The target was a helix-turn-helix domain protein from Ruminococcus albus.

Target sequence: MKKITARDYLRIIRENYGTIHYCAETCGFKSSDFGNIEAGVENDIRVIANTFFLFSRRFGLNYYELMMMEAKFQLGDEPPKTKPKANVSFAELLKKTRTQAGISQAKLADTICCTKFTVYTWECGDNIPDLEMLERICYALKVPADFFDAVYKAERFQPRTPRERKKKE

Starting minibinder sequence: MTEEEIFDILVDLIDEQAKENGVKLDTFDVDDPADQFILALLLVKIKNTNPELFDEVKKVLDDILENQEAFEKFAEYYQKKKKEKNQ

Here is the predicted structure of the unmutated complex.
Amino acid sequence: MKKITARDYLRIIRENYGTIHYCAETCGFKSSDFGNIEAGVENDIRVIANTFFLFSRRFGLNYYELMMMEAKFQLGDEPPKTKPKANVSFAELLKKTRTQAGISQAKLADTICCTKFTVYTWECGDNIPDLEMLERICYALKVPADFFDAVYKAERFQPRTPRERKKKE
Amino acid sequence: MTEEEIFDILVDLIDEQAKENGVKLDTFDVDDPADQFILALLLVKIKNTNPELFDEVKKVLDDILENQEAFEKFAEYYQKKKKEKNQ
């Protein structure tokens, strides 16, 4: 059950709630500990466990799931069992996955805190999300964190189209 | 495998995991989030390194990590085994 990392999940909740400092005061942990966890430089078991526990208690989250997510992050993934997906673009896979999850573009946008137009640009192929947004998408669609990796990595550095704006109208 | 055999395996692996991470587990506290996290790390480590053992251990670990009564049962077993090793 591969989902976004526990750190990303908590960061998304925190961003919708307030600053790191405000969240830390509310939950009762050190703001520097949470900031270092978000930055990927804090891996001490006791610091992470206490921070995640206090966060999970305050926001009503499942601490067991957070522990499993963080353990997968720290220890890495098992060897891949994946086969390459067929020649499916990120745009096509996102649209299919969102539709199969039964949620609208507007509802997905609300869940991950972006505009419906932004989701539309991803699904029509005009843009792709950054890594942080991709992880929010996986959470919202309830798919493993690596669900899009094969297609996303292939399209991450797509060439930019020439710009013609100067003579428009 | 029996529950007791799985518990013995878990005690040994938890001690090794704690030692590797510099965490002292003189007692196993069911309410200590760090002790709960050690079990999660162990489950992931077994899945990555010994997948044939994973299914049997996962059932026990999932129960321990999800249910308070199961967690307390294992915590008492762990403390018992630690006392026996210190004699």

All structures and binding outcomes described here were computed predictions, not measurements.

The first trial put asparagine in place of the binder's Gln36, a helix 2 residue that lay against the target's Tyr63 and Met67. The predicted effect on binding was strongly detrimental, and the variant could not be placed reliably on the target. Asparagine keeps the amide but is one carbon shorter and less suited to a helix, so reach or helix stability may have suffered.

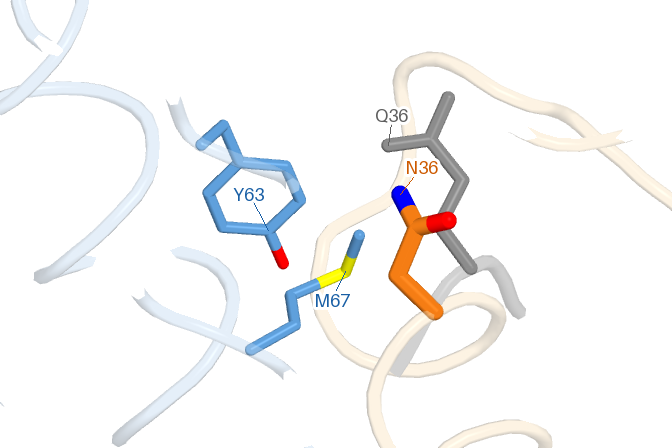
Asparagine (orange) in place of binder Gln36 (gray), laid onto the parent's pose, with the target's Tyr63 and Met67 (blue). Dashes in these pictures mark polar contacts in a single prediction; the text goes by what most predictions agree on, which may be fewer bonds.

Trial 2 put threonine in place of the binder's Pro33 and glutamate in place of its Asp62. Pro33, in helix 2, touched the target's Ala49, Phe53 and Tyr63 and made a backbone hydrogen bond to that tyrosine; Asp62, in helix 3, hydrogen-bonded to the target's Tyr64. We expected this variant to bind far more weakly than the parent sequence. No dependable pose emerged. Proline's ring may have suited its aromatic neighbors better, though the longer acid could also have contributed.

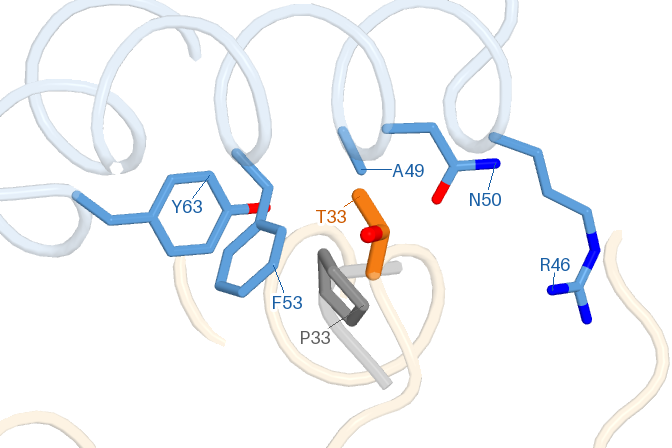
Threonine at binder position 33, laid onto the parent's pose, near the target's Ala49, Phe53 and Tyr63.

In trial 3 the binder took aspartate in place of Glu20, methionine in place of Gln36 and lysine in place of Phe37. Glu20, in helix 1, had no lasting contact, while Gln36 met the target's Tyr63 and Met67. Phe37, in helix 2, nestled among the target's Ile45, Ile48, Ala49, Met67, Glu70 and Ala71. The variant was predicted to perform far worse than the parent sequence. Its placement was uncertain. A charge in that largely nonpolar pocket was a plausible cause, but the mutations were not separated here.

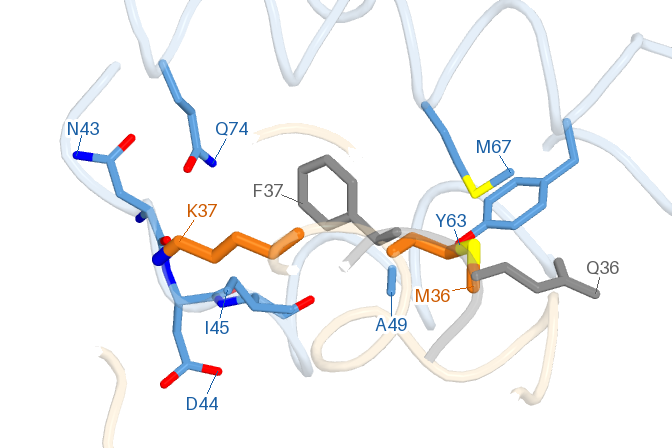
Lysine at binder position 37 and methionine at 36, laid onto the parent's pose, near the target's Ile45, Ala49, Tyr63 and Met67.

Trial 4 put isoleucine in place of the binder's Pro33, beside the target's Phe53 and Tyr63, and glutamine in place of its Leu65, which rested on the target's Tyr64 from helix 3. Together these tended to worsen modelled binding. The pose was unresolved. Isoleucine may have lacked proline's compact fit, or polar glutamine may have covered the tyrosine ring poorly.

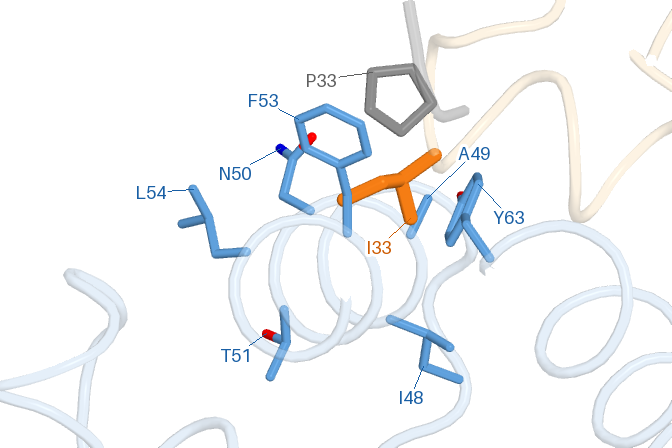
Isoleucine at binder position 33, laid onto the parent's pose, near the target's Ala49, Phe53 and Tyr63.

Trial 5 combined valine in place of the binder's Pro33 with glutamate in place of its Ala34, the next residue in helix 2, which touched the target's Arg46. The pair appeared to impair predicted binding severely. With no trustworthy pose, there was no evidence that the glutamate paired with the arginine. Losing proline's support at the start of the helix was one possible cause, and crowding at position 34 another.

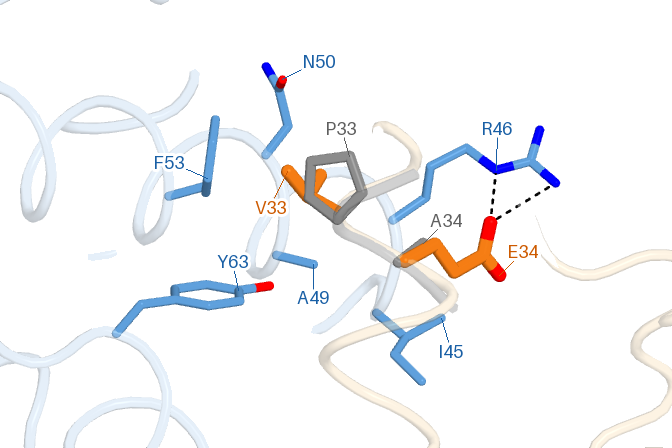
Valine at binder position 33 and glutamate at 34, near the target's Arg46, Ala49, Phe53 and Tyr63.

Trial 6 gave the binder glutamate in place of Val23, isoleucine in place of Pro33 and methionine in place of Lys45. Val23, in a loop, leaned on the target's Ile45, Pro33 met the target's Phe53 and Tyr63, and Lys45, in helix 2, grazed the target's Leu75. The computed effect was highly unfavorable, and no convincing complex formed. A charge beside the target's isoleucine may have added to the loss of proline.

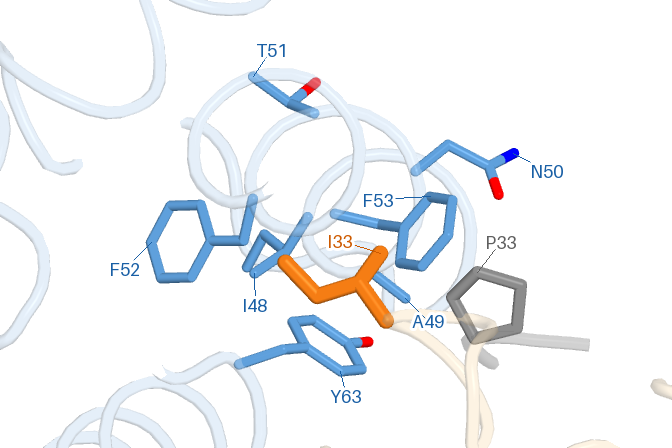
Isoleucine at binder position 33, laid onto the parent's pose, near the target's Ile48, Ala49, Phe53 and Tyr63.

Trial 7 tested lysine in place of the binder's Phe37 alone, where the ring filled the pocket between the target's Ile45, Ala49, Met67 and Ala71. We expected much weaker binding than for the parent sequence. The variant found no settled position. This mutation was therefore damaging by itself, probably because a flexible, charged chain could not replace a buried aromatic ring.

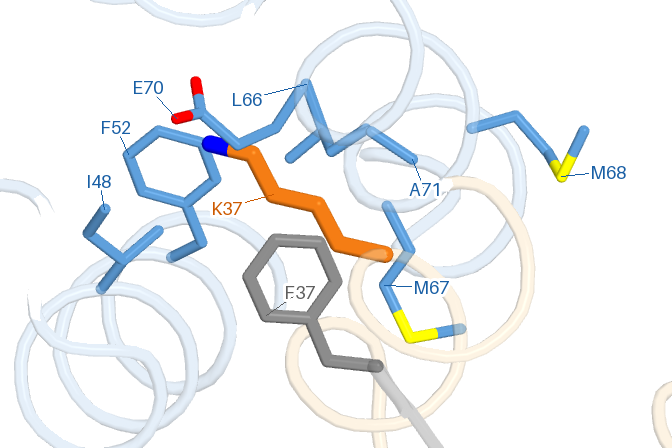
Lysine at binder position 37, laid onto the parent's pose, near the target's Ile48, Met67, Glu70 and Ala71.

Trial 8 put proline in place of the binder's Asp32, a loop residue without a steady contact, and tyrosine in place of its Ile38, which touched the target's Ile45 from helix 2. In the prediction, the variant fared far worse than the parent sequence. Its pose remained doubtful. Consecutive prolines may have distorted the entry to the helix, or tyrosine may have been too bulky.

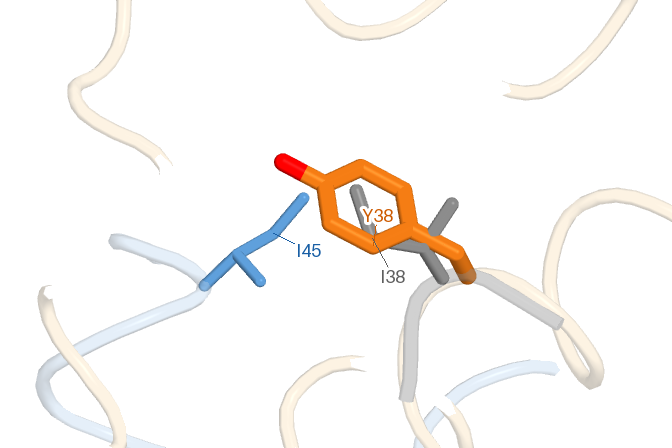
Tyrosine at binder position 38, laid onto the parent's pose, beside the target's Ile45.

Trial 9 put arginine in place of the binder's Pro33 and methionine in place of its Gln36, both of which contacted the target's Tyr63. This combination tended to weaken predicted binding. Again no reliable placement was found. A long, charged arginine seemed a poor match for the proline's snug site, although methionine's share was unknown.

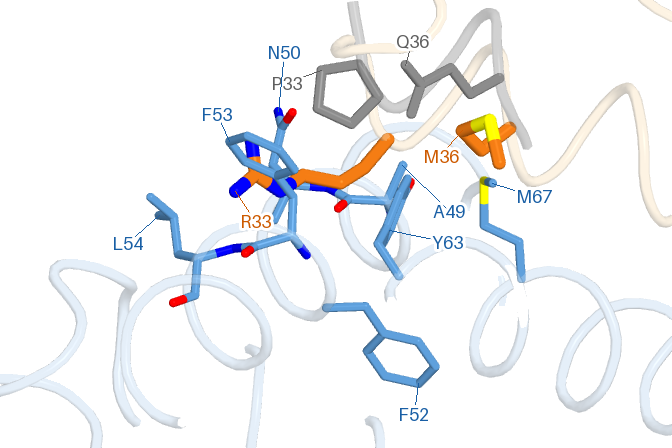
Arginine at binder position 33 and methionine at 36, laid onto the parent's pose, near the target's Phe53, Tyr63 and Met67.

Trial 10 put leucine in place of the binder's Phe74, a helix 4 residue with no sustained target contact. The mutation appeared to improve predicted binding greatly, and the variant became the parent sequence. Leu74 also stayed off the target, but the pose shifted. The binder's Asn48 gained a hydrogen bond to the backbone of the target's Leu75, and its Ile64 and Leu65 gained backbone hydrogen bonds to the target's Tyr64. Its Asn21 and Val23 left the target's Ile45. The smaller side chain may have let the binder's helices settle differently.

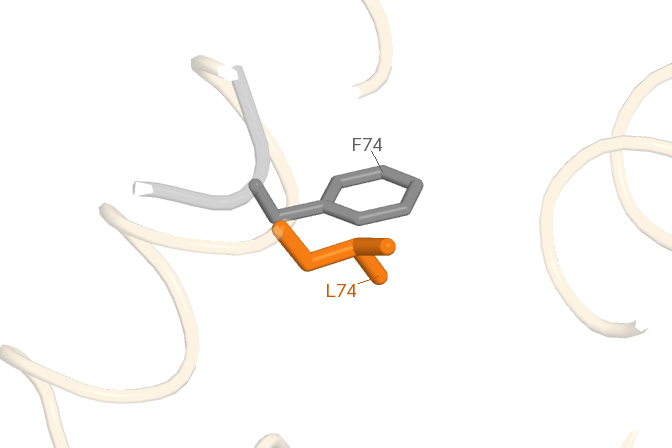
Leucine in place of binder Phe74, with the old binder laid onto the new pose and no target residue close enough to draw.

Trial 11 put serine in place of the binder's Ala40, which sat against the target's Met67 and Met68 from helix 2. The modelled effect on binding was detrimental. Serine still touched both methionines, so the likely cost was a hydroxyl in greasy surroundings, perhaps along with a less stable helix.

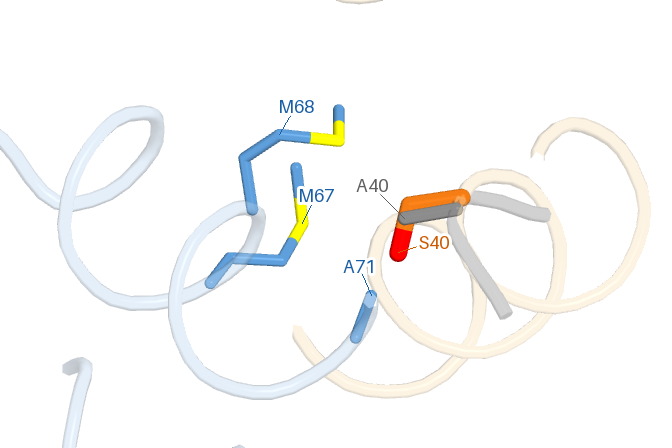
Serine at binder position 40, near the target's Met67, Met68 and Ala71.

Trial 12 put alanine in place of the binder's Pro33, still against the target's Phe53 and Tyr63, and serine in place of its Asn48, the helix 2 residue bonded to the backbone of the target's Leu75. We expected binding to fall far below that of the parent sequence. The complex could not be modelled with confidence. Both replacements were smaller, and either may have fallen short of its partner.

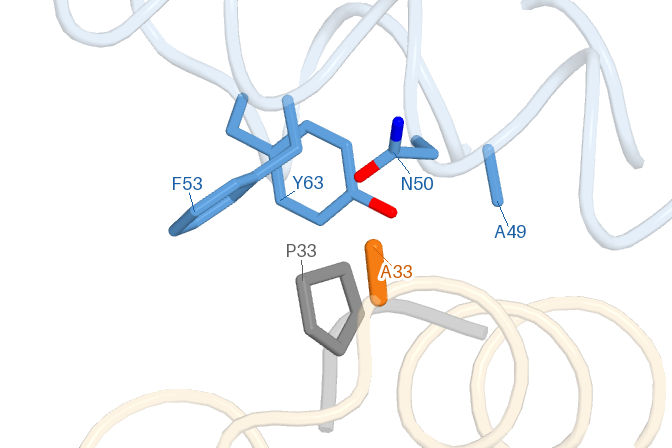
Alanine at binder position 33, near the target's Ala49, Phe53 and Tyr63.

Trial 13 put serine in place of both the binder's Asn50, a loop residue without a stable contact, and its Glu66. The latter, in helix 3, made a backbone hydrogen bond to the target's Tyr64 and a salt bridge with the target's Lys72. The variant was predicted to outperform the parent sequence and replaced it. Ser66 kept the backbone bond without the salt bridge, and Ser50 made no regular contact. The binder's Gln36 lost the target's Met67, and its Leu65 lost the bond to the target's Tyr64. These contacts did not explain the gain.

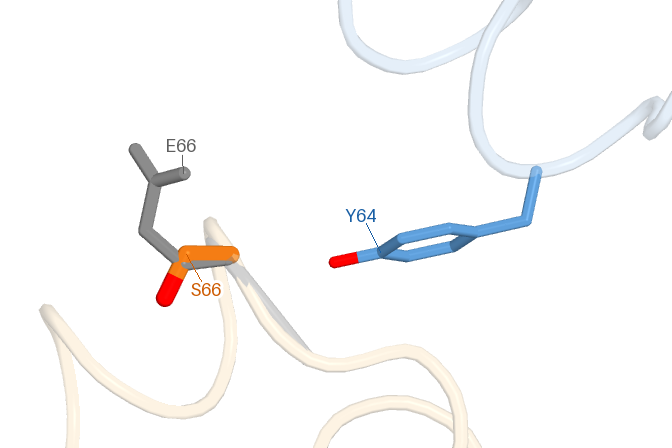
Serine in place of binder Glu66, with the old binder laid onto the new pose, beside the target's Tyr64.

Trial 14 put glutamate in place of the binder's Ile38, Lys47 and Ser66. Ile38 touched the target's Ile45, Lys47 in helix 2 had no steady partner, and Ser66 bonded through its backbone to the target's Tyr64. The set tended to improve computed binding and was carried forward. In a shifted pose, Glu66 regained the salt bridge with the target's Lys72, and the Gln36 and Leu65 contacts lost in trial 13 returned. Glu38 only brushed the target's Ile45, and Glu47 remained unengaged. The restored charge pair may have helped, but no mutation was isolated.

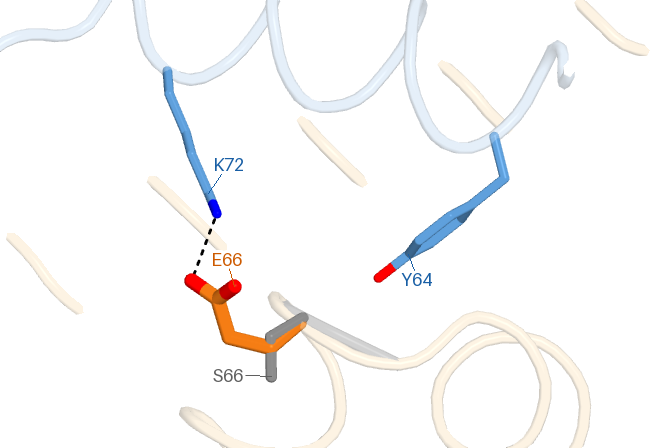
Glutamate in place of binder Ser66, with the old binder laid onto the new pose, near the target's Tyr64 and Lys72.

Trial 15 gave the binder glycine in place of Pro33, threonine in place of Leu41 and arginine in place of Glu52. Pro33 met the target's Phe53 and Tyr63, Leu41 in helix 2 covered the target's Ile45, Ala71, Gln74 and Leu75, and Glu52, in a loop, had no consistent contact. The mutations appeared to impair predicted binding sharply. The pose moved, leaving Gly33 with only glancing contacts, Thr41 touching just the target's Leu75, and Arg52 unengaged. The binder's Gln36 gained a hydrogen bond to the target's Tyr63, but its Asp35, Asn48 and Leu65 lost their bonds to the target's Arg46, Leu75 and Lys72, respectively. Reduced nonpolar packing probably loosened helix 2.

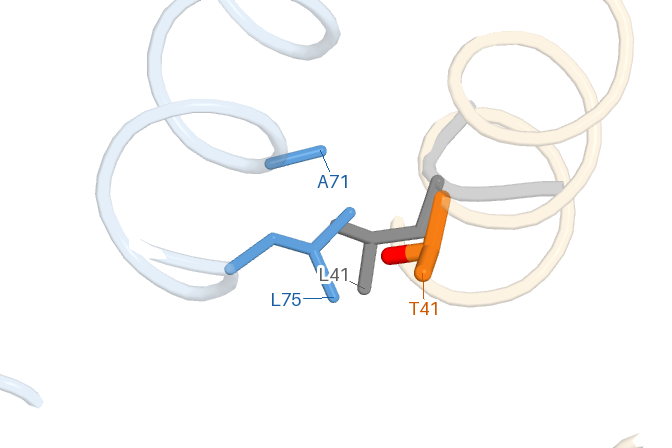
Threonine in place of binder Leu41, with the old binder laid onto the new pose, near the target's Ala71 and Leu75.

Trial 16 put tyrosine in place of the binder's Asp55, a helix 3 residue with no persistent target contact. The predicted effect on binding was about neutral, and the parent sequence was kept. Tyrosine made no lasting contact either, suggesting that this position contributed little to the interface.

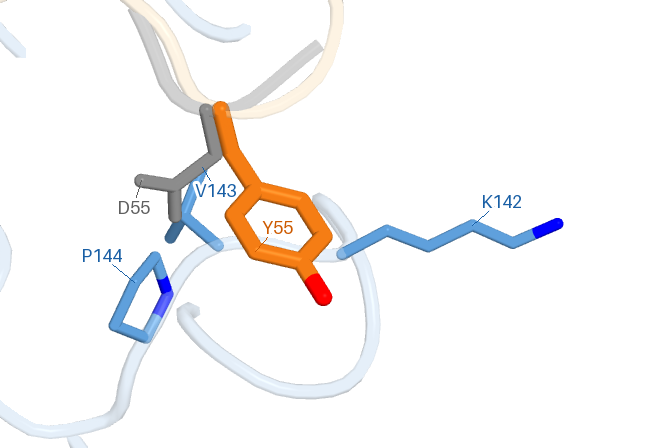
Tyrosine in place of binder Asp55, with the old binder laid onto the new pose, near the target's Lys142, Val143 and Pro144.

Trial 17 put isoleucine in place of the binder's Glu66, partner to the target's Tyr64 and Lys72, and leucine in place of its Phe71, which lay across the target's Tyr64, Met67 and Met68 from helix 4. We expected far weaker binding than for the parent sequence. Ile66 only skimmed the tyrosine, and Leu71 kept it but lost both methionines. The binder's Lys45 gained the target's Leu75, while its Leu41, Asn48 and Leu65 lost links to the target's Gln74, Leu75 and Lys72, respectively. Since trial 13 had tolerated losing the salt bridge, the missing ring or backbone bond seemed a likelier cause.

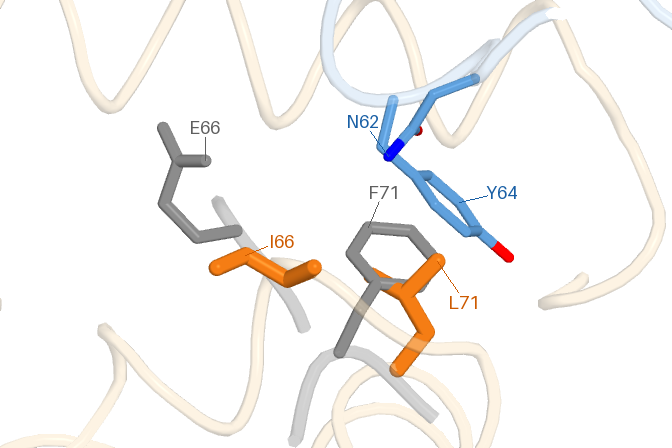
Leucine at binder position 71 and isoleucine at 66, with the old binder laid onto the new pose, near the target's Asn62 and Tyr64.

Trial 18 put aspartate alone in place of the binder's Phe71, on the same tyrosine and methionine patch. The variant was predicted to perform far worse than the parent sequence. Asp71 held no steady contact, and the pose shifted. The binder's Leu43 and Lys45 picked up the target's Met68 and Leu75, but its Asp35, Leu41 and Asn48 lost the target's Arg46, Gln74 and Leu75. As with leucine, a smaller side chain apparently could not span the patch, and the charge probably compounded the problem.

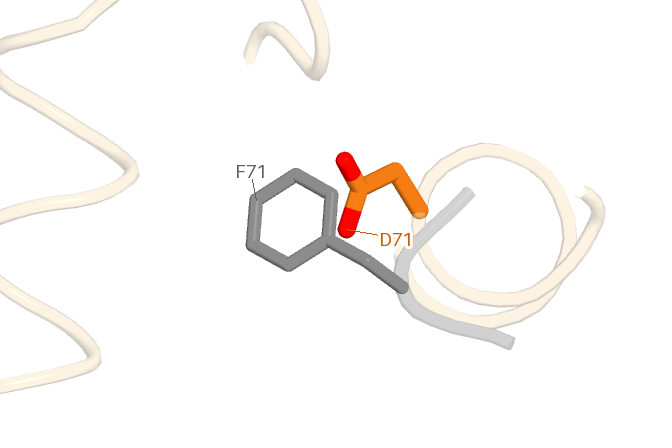
Aspartate in place of binder Phe71, with the old binder laid onto the new pose and no target residue close enough to draw.

The best design overall came from trial 14, with a confidently modelled interface and far better predicted binding than the start. It carried glutamate in place of Ile38 and Lys47, serine in place of Asn50 and leucine in place of Phe74.

Final sequence: MTEEEIFDILVDLIDEQAKENGVKLDTFDVDDPADQFELALLLVKIENTSPELFDEVKKVLDDILENQEAFEKLAEYYQKKKKEKNQ

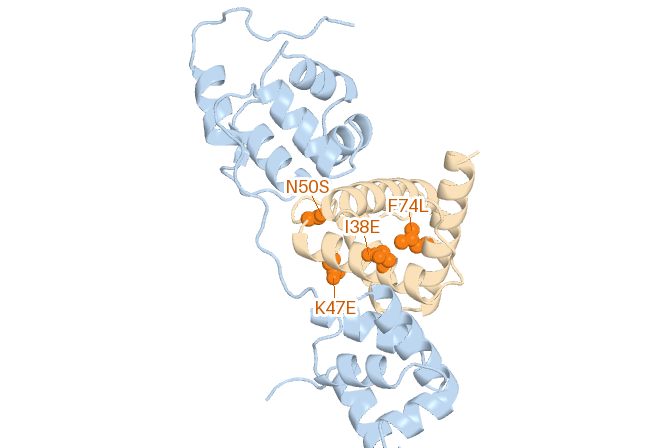
The final complex, with the target pale blue, the binder pale orange and side chains that differ from the start as orange spheres.

The predictions favored a nonpolar center on the binder: aromatic Phe37 in the pocket by the target's Ile45, Ala49 and Met67, Phe71 across the target's Tyr64, Met67 and Met68, and small Ala40 against the methionines. The binder's Leu41 and Val44 extended this surface to the target's Leu75. Gln36 was preferred to asparagine beside the target's Tyr63, and every variant lacking the binder's Pro33 did worse, though none changed it alone. Away from the interface, leucine was favored over phenylalanine at binder position 74.

Around that center, the favored design paired its Asp32 and Asp35 with the target's Arg46 and its Glu66 with the target's Lys72, though the last pairing was dispensable. Its Asn48 bonded to the backbone of the target's Leu75, its Gln68 to the target's Asn62, and the backbone of its residues 64 to 67 to the target's Tyr64. The predictions argued most clearly against a charge in place of the binder's Phe37 or Phe71, a hydroxyl at its position 40, or a shorter amide at its position 36.